Changing a nanobody against a DUF5348 protein

The target was a DUF5348 domain-containing protein from Paenibacillaceae: MRKNAFLTYDPSKDQWGVKLRGRWYRMSCGERFGLKIGRTYVGCRLELDTTWYVELPDNTRFILHPRSAYSVSVEA

The starting nanobody, numbered sequentially rather than by an antibody scheme, was: DVQLVESGGGLVQAGGSLRLSCAASGFTFSDYIMYWGRQAPGKGREWVSGITGDGDATAYASSVKGRFTISRDNAKNTLYLQMNNLKPEDTALYYCVKDAYPDSGDTYPGDYEDYWGQGTQVTVSS

All structures and binding outcomes here were computed, not measured.

The first mutant carried I33P and Y35H in CDR1. These changes were predicted to weaken binding greatly relative to the starting design, which served as the reference. I33 had rested against target N4 and F6, and Y35 had hydrogen-bonded to target S71. The mutant had no reliable placement on the target, perhaps because proline distorted the backbone, although the histidine could also have been responsible.

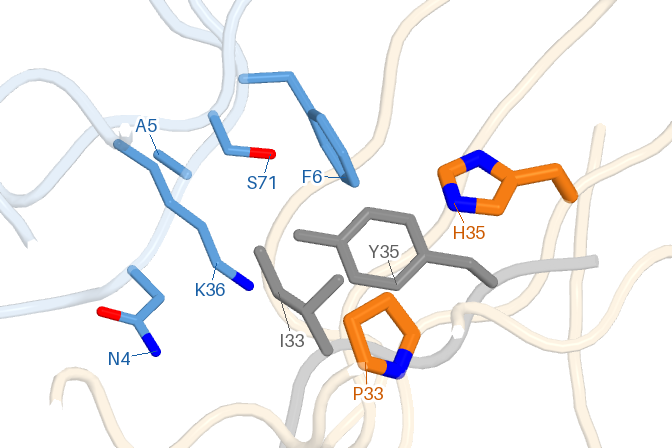
I33P and Y35H near target N4, F6 and S71, with old side chains gray, new ones orange and target residues blue. The close-ups each come from a single predicted structure, whose polar contacts are dashed; the text goes by what most predictions agree on, which may be fewer bonds.

Modelling suggested that Y35S, T58S and Y108S hindered recognition of the target. Y35 lost its hydrogen bond to target S71, while Y108 in CDR3 gave up packing against target R2 and Y41 and a hydrogen bond to S73. Serine was probably too short to reach these partners. Position 58 in CDR2 still only grazed target F6, and new packing between binder P109 and target Y41 apparently did not compensate.

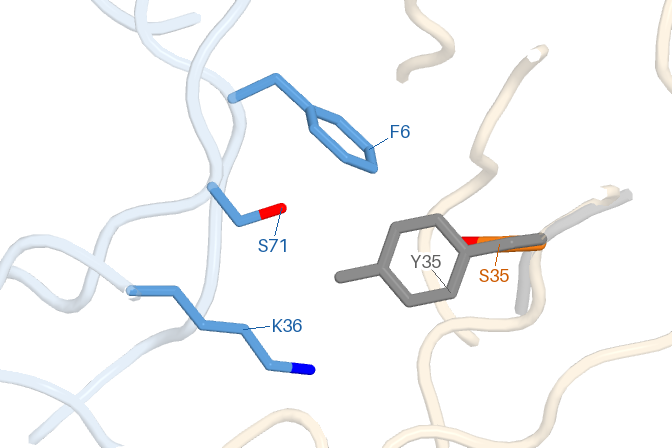
Y35S beside target F6, K36 and S71.

With T58I, Y101F and S104T, the predicted interface was far worse than that of the reference. In CDR3, Y101 had lain against target T40 and Y41, and S104 against target M1, while their backbones bonded to target N4 and R2, respectively. The two CDR3 changes were chemically mild, yet no dependable complex emerged, and the contacts did not explain why.

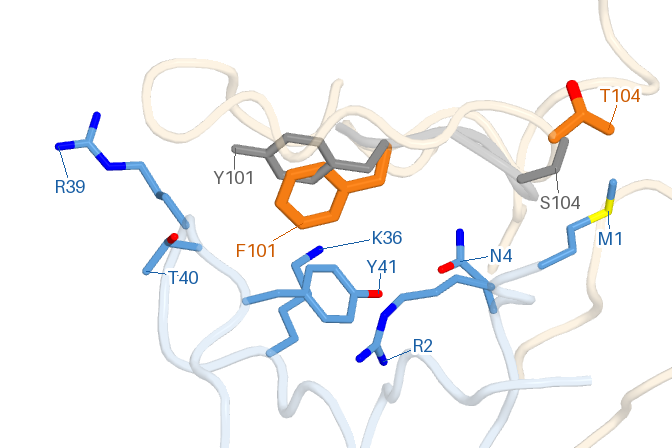
Y101F and S104T with target M1, R2, N4, T40 and Y41.

The expected effect of G50D, D54L and Y108A was much weaker binding. Leucine could not keep the salt bridge from D54 in CDR2 to target K3, alanine lacked the ring that had met target R2 and Y41, and G50D put a charge near the nonpolar target F6. Any of these might explain why the mutant could not be placed with confidence.

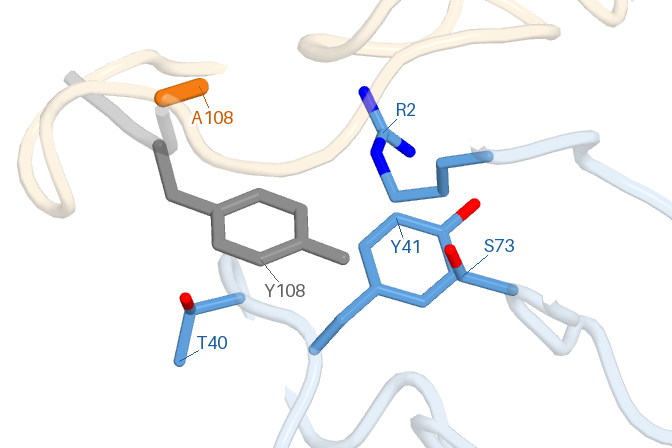
Y108A laid onto the reference pose, with target R2, Y41 and S73.

The model indicated that T52N and E113L severely hindered recognition. T52 in CDR2 had packed against target F6, and E113 in CDR3 had formed a salt bridge with target R39. No convincing arrangement was found. Plausibly both changes were mismatched, one adding polarity beside an aromatic ring and the other removing the charge opposite an arginine.

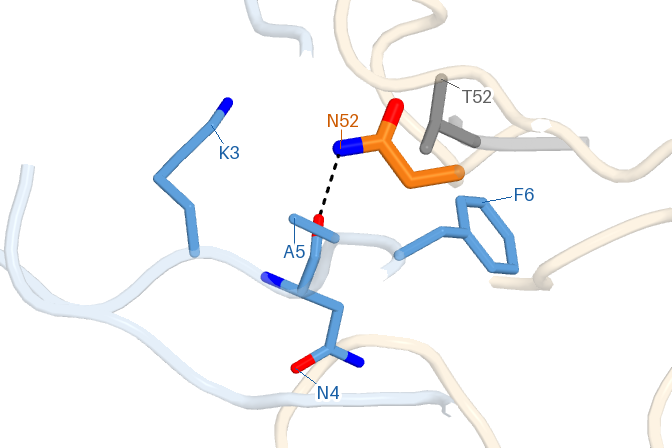
T52N near target K3, N4 and F6.

For Y35D, G50L and Y101L, the computed interface fell far below that of the reference. Both tyrosines had contacted the target, Y35 at S71 and Y101 at N4, T40 and Y41. Leucine at binder position 50 may also have crowded target F6, but the mutant's position was too uncertain to tell.

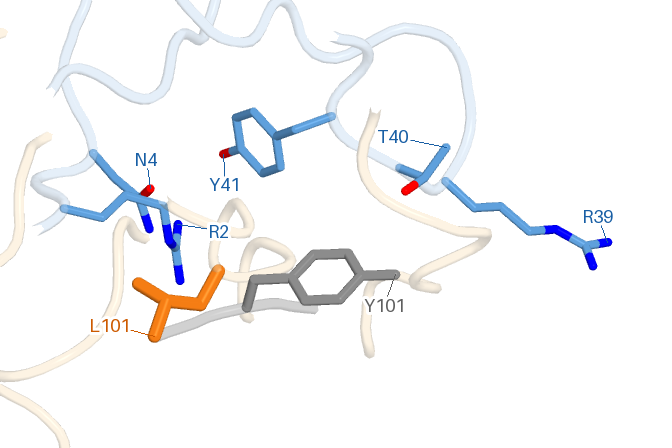
Y101L laid onto the reference pose, with target N4, T40 and Y41.

Together, I51T, Y101P and Y108H were predicted to weaken binding sharply. I51 in CDR2 had only brushed target F6, whereas both tyrosines had leaned on target Y41. Proline restricts the backbone and lacks an amide hydrogen, so it may have disturbed the bond from position 101 to target N4. No reliable complex was obtained, and the starting design remained the reference.

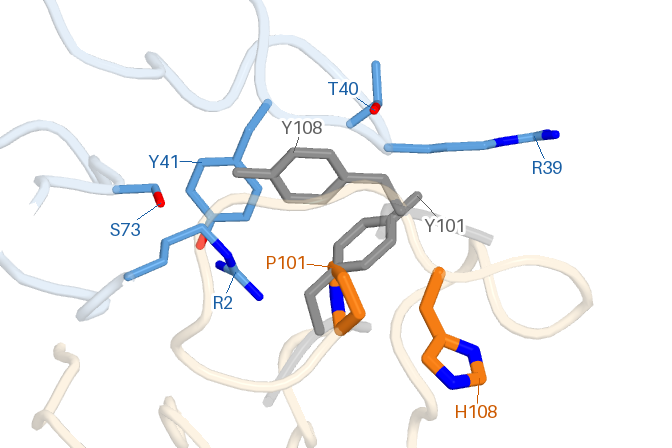
Y101P and Y108H laid onto the reference pose, with target R2, Y41 and S73.

Modelling suggested that I33S, Y101T and S104Y enhanced recognition. Y104 packed against target M1 and K3, in place of the serine's contact with M1 and backbone bond to R2. The smaller S33 and T101 made only glancing contacts around target N4, and binder Y35 lost its bond to target S71. An aromatic ring lying along the long methionine and lysine side chains may have outweighed these losses, though no change was tested alone. This mutant became the reference.

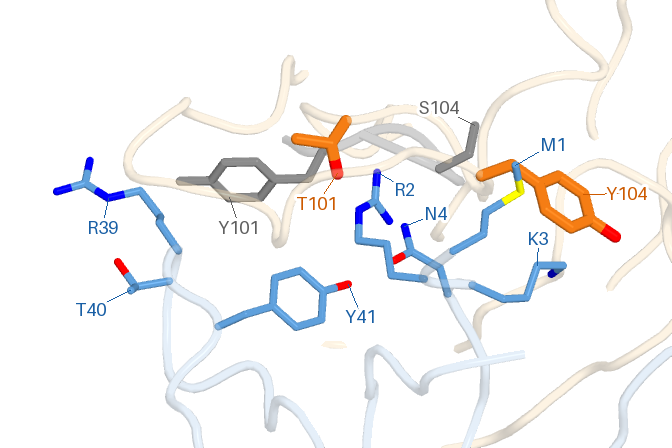
Y101T and S104Y with target M1, K3, N4 and Y41.

The modelled interface for G50D and E113F was far poorer than that of the new reference. Phenylalanine could not replace the salt bridge from E113 to target R39, and aspartate again brought charge close to target F6. Either could account for the lack of a credible binding geometry.

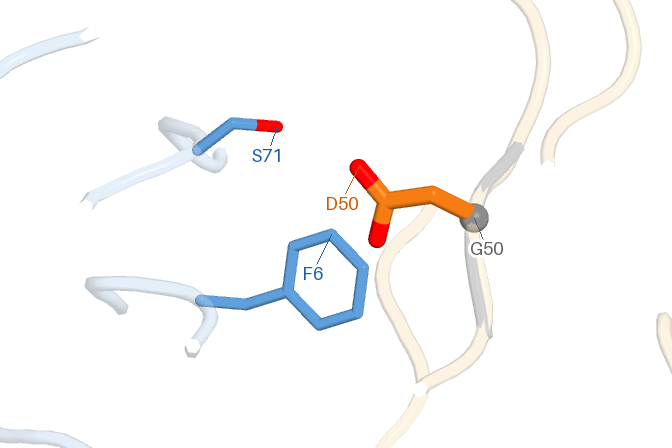
G50D laid onto the reference pose, with target F6 and S71.

D99E and P109W, both in CDR3, were expected to leave binding about as it was. E99 kept the salt bridge to target K36 but lost the hydrogen bond to target Y41, while the larger W109 extended its packing from target Y41 to V42 and G43. Binder T101 and Y112 gained hydrogen bonds to target N4 and R39, respectively, and binder Y35 lost its packing against target F6. Gains and losses seemed to cancel, and neither change was kept.

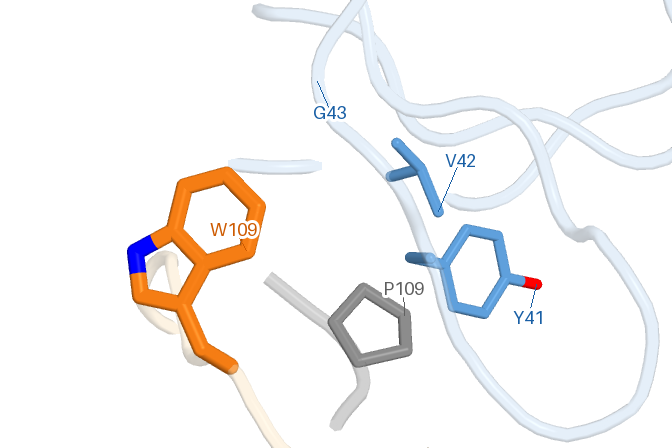
P109W with target Y41, V42 and G43, the reference binder laid onto the mutant's pose.

According to the model, A100G and T107Y in CDR3 improved recognition. Position 100 had no lasting target contact before or after. T107 had bonded through its backbone to target R2, whereas Y107 packed against that residue. Aromatic rings suit the flat charged group of arginine, and glycine may have let the loop adjust, but their contributions could not be separated. Both changes entered the reference.

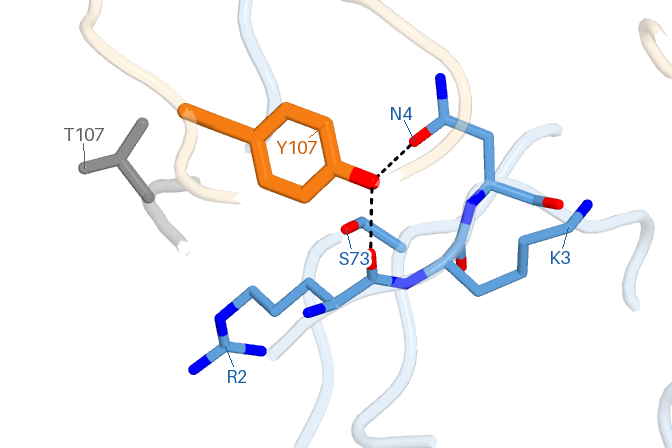
T107Y beside target R2, K3, N4 and S73.

With D103E, Y107F and D114R, the predicted interface was much worse than that of the reference. D103 had formed a salt bridge with target K3 and a backbone bond with N4, and D114 had paired with target K36. Neither replacement held a steady contact, and the binder sat differently, with F107 against target T60. Reversing the charge opposite a lysine was one plausible cause.

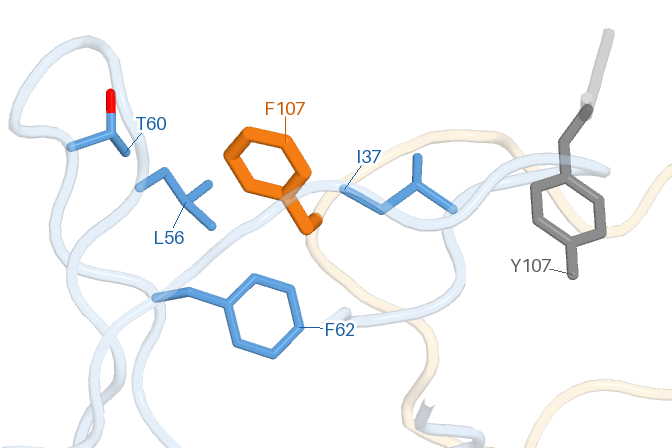
Y107F with target I37, L56, T60 and F62, the reference binder laid onto the mutant's pose.

The computed effect of D56G, T101R and G105L was to weaken binding greatly. D56 in CDR2 had hydrogen-bonded to target K19, R21 and G22, while the backbones of T101 and G105 had bonded to target N4 and R2. The mutant found no well-defined position. Loss of the aspartate side chain, added positive charge near a basic surface, and bulk in place of glycine could each have contributed.

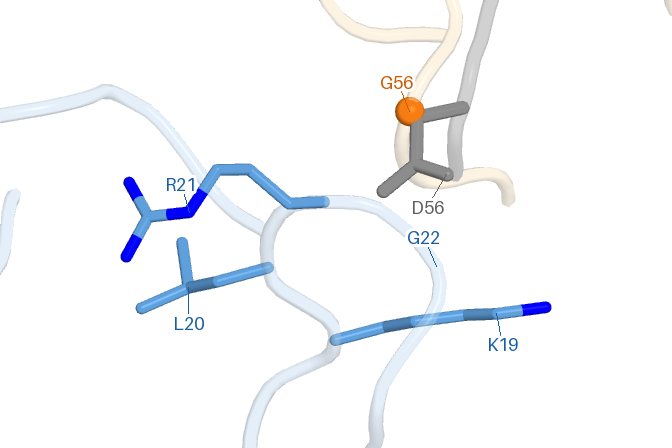
D56G beside target K19, R21 and G22.

Modelling suggested that D56P and G105P strongly impaired recognition. Both original residues had made hydrogen bonds through their backbones, D56 to target K19 and G105 to target R2. Proline probably could not support the same local geometry at one or both sites, and no trustworthy complex resulted.

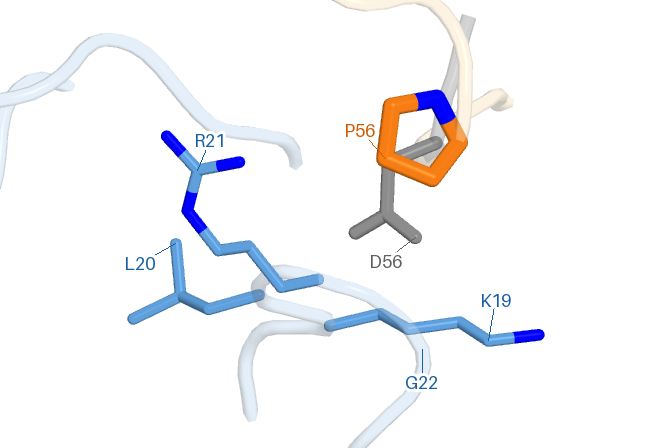
D56P beside target K19, L20, R21 and G22.

For D103P and Y104F, the modelled interface was far inferior to that of the reference. D103 and Y104 had both engaged target K3, one by charge and the other by packing. Proline removed the charge and constrained a backbone that had bonded to target N4. It seemed more disruptive than the loss of a hydroxyl at position 104, but without a reliable structure this remained an inference.

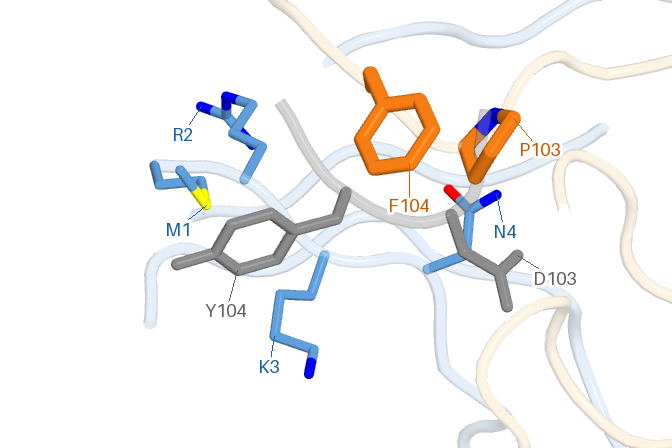
D103P and Y104F with target M1, R2, K3 and N4.

Y35R and Y104N were predicted to make binding much weaker. R35 lost the tyrosine's packing against target F6, and N104 merely grazed target R2 instead of lying against K3. Binder D54 gained a salt bridge to target K3, but binder D56 lost its backbone bond to target K19. The polar replacements apparently could not supply the packing surfaces of the two rings.

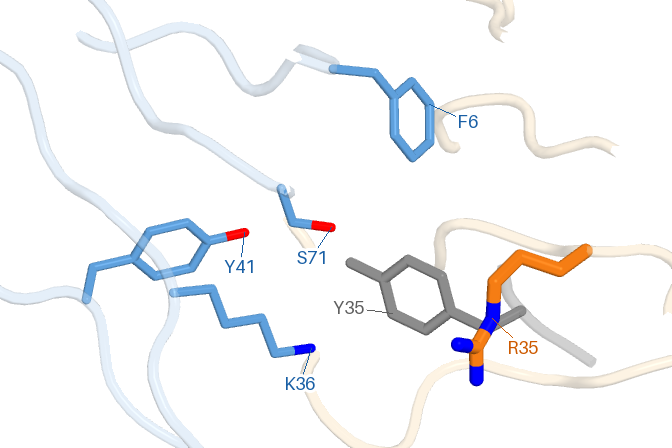
Y35R near target F6, K36, Y41 and S71.

The model indicated that G105W and E113Y greatly hindered recognition. W105 made no stable contact where glycine had bonded to the backbone of target R2, and Y113 only skimmed target R39, with no salt bridge. Binder D56 also lost its backbone bond to target K19. As with leucine and proline, the loop may have been unable to accommodate tryptophan at position 105.

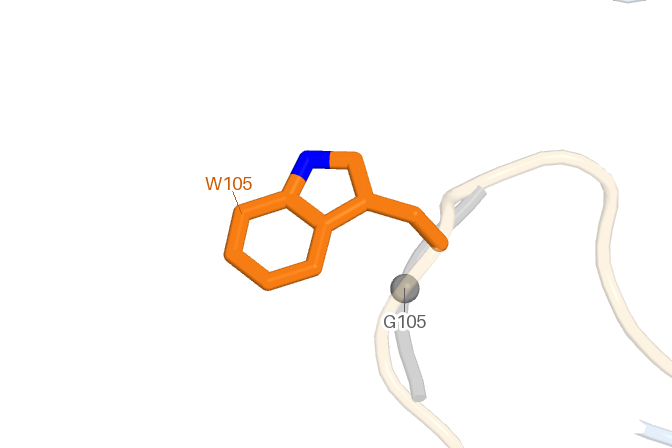
G105W with the reference binder laid onto the mutant's pose and no target residue close enough to draw.

With D111N and Y112G in CDR3, the predicted interface was better than that of the reference. Position 111 had no steady target contact in either design, and position 112 only brushed target R39 in both. Binder D99 gained packing against target Y41, so the loop may have settled differently, but the direct contacts did not explain the gain. Both changes were kept.

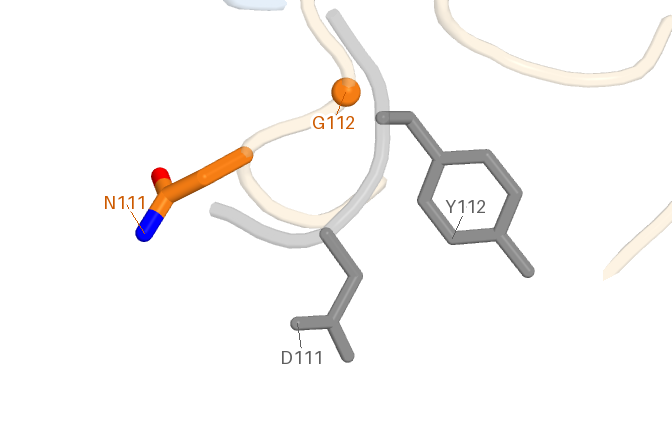
Y112G and D111N, with no target residue close enough to draw.

The best design thus combined I33S, A100G, Y101T, S104Y, T107Y, D111N and Y112G. Its complex was modelled with confidence, and it was predicted to bind far better than the starting design. Its sequence was: DVQLVESGGGLVQAGGSLRLSCAASGFTFSDYSMYWGRQAPGKGREWVSGITGDGDATAYASSVKGRFTISRDNAKNTLYLQMNNLKPEDTALYYCVKDGTPDYGDYYPGNGEDYWGQGTQVTVSS

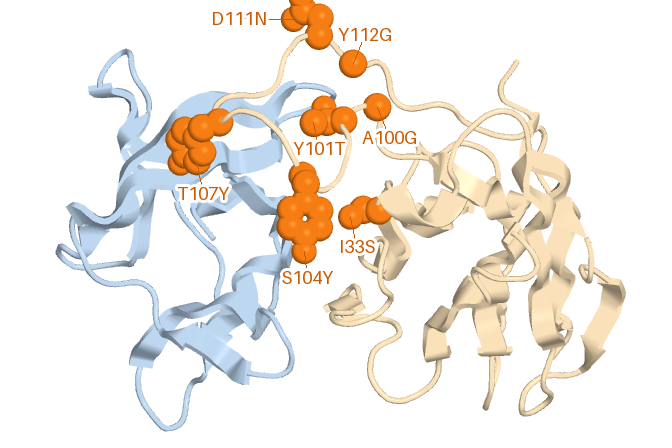
The whole final complex, with the target pale blue, the binder pale orange and side chains that differ from the start as orange spheres.

Overall, the predictions favored acidic binder residues facing the target's basic ones: D99 and D114 at K36, D103 at K3, and E113 at R39. They also favored a CDR3 backbone able to hydrogen-bond along target R2 to N4, with threonine at binder position 101, proline at 102 and glycine at 105. Tyrosines suited the flanking positions, Y104 against target M1 and K3 and Y107 against target R2 and F33, while binder P109 met target R2 and Y41. Outside CDR3, the uncharged binder residues Y35, T52 and A59 surrounded target F6, and binder D56 held the target segment from K19 to G22.

The predictions disfavored mutants that removed or reversed those acidic charges, put charge beside target F6, replaced binder Y35, G105 or Y108, or introduced proline where the backbone bonded to the target. Because every mutant carried several changes, these preferences were better supported as a pattern than as rules for any single residue.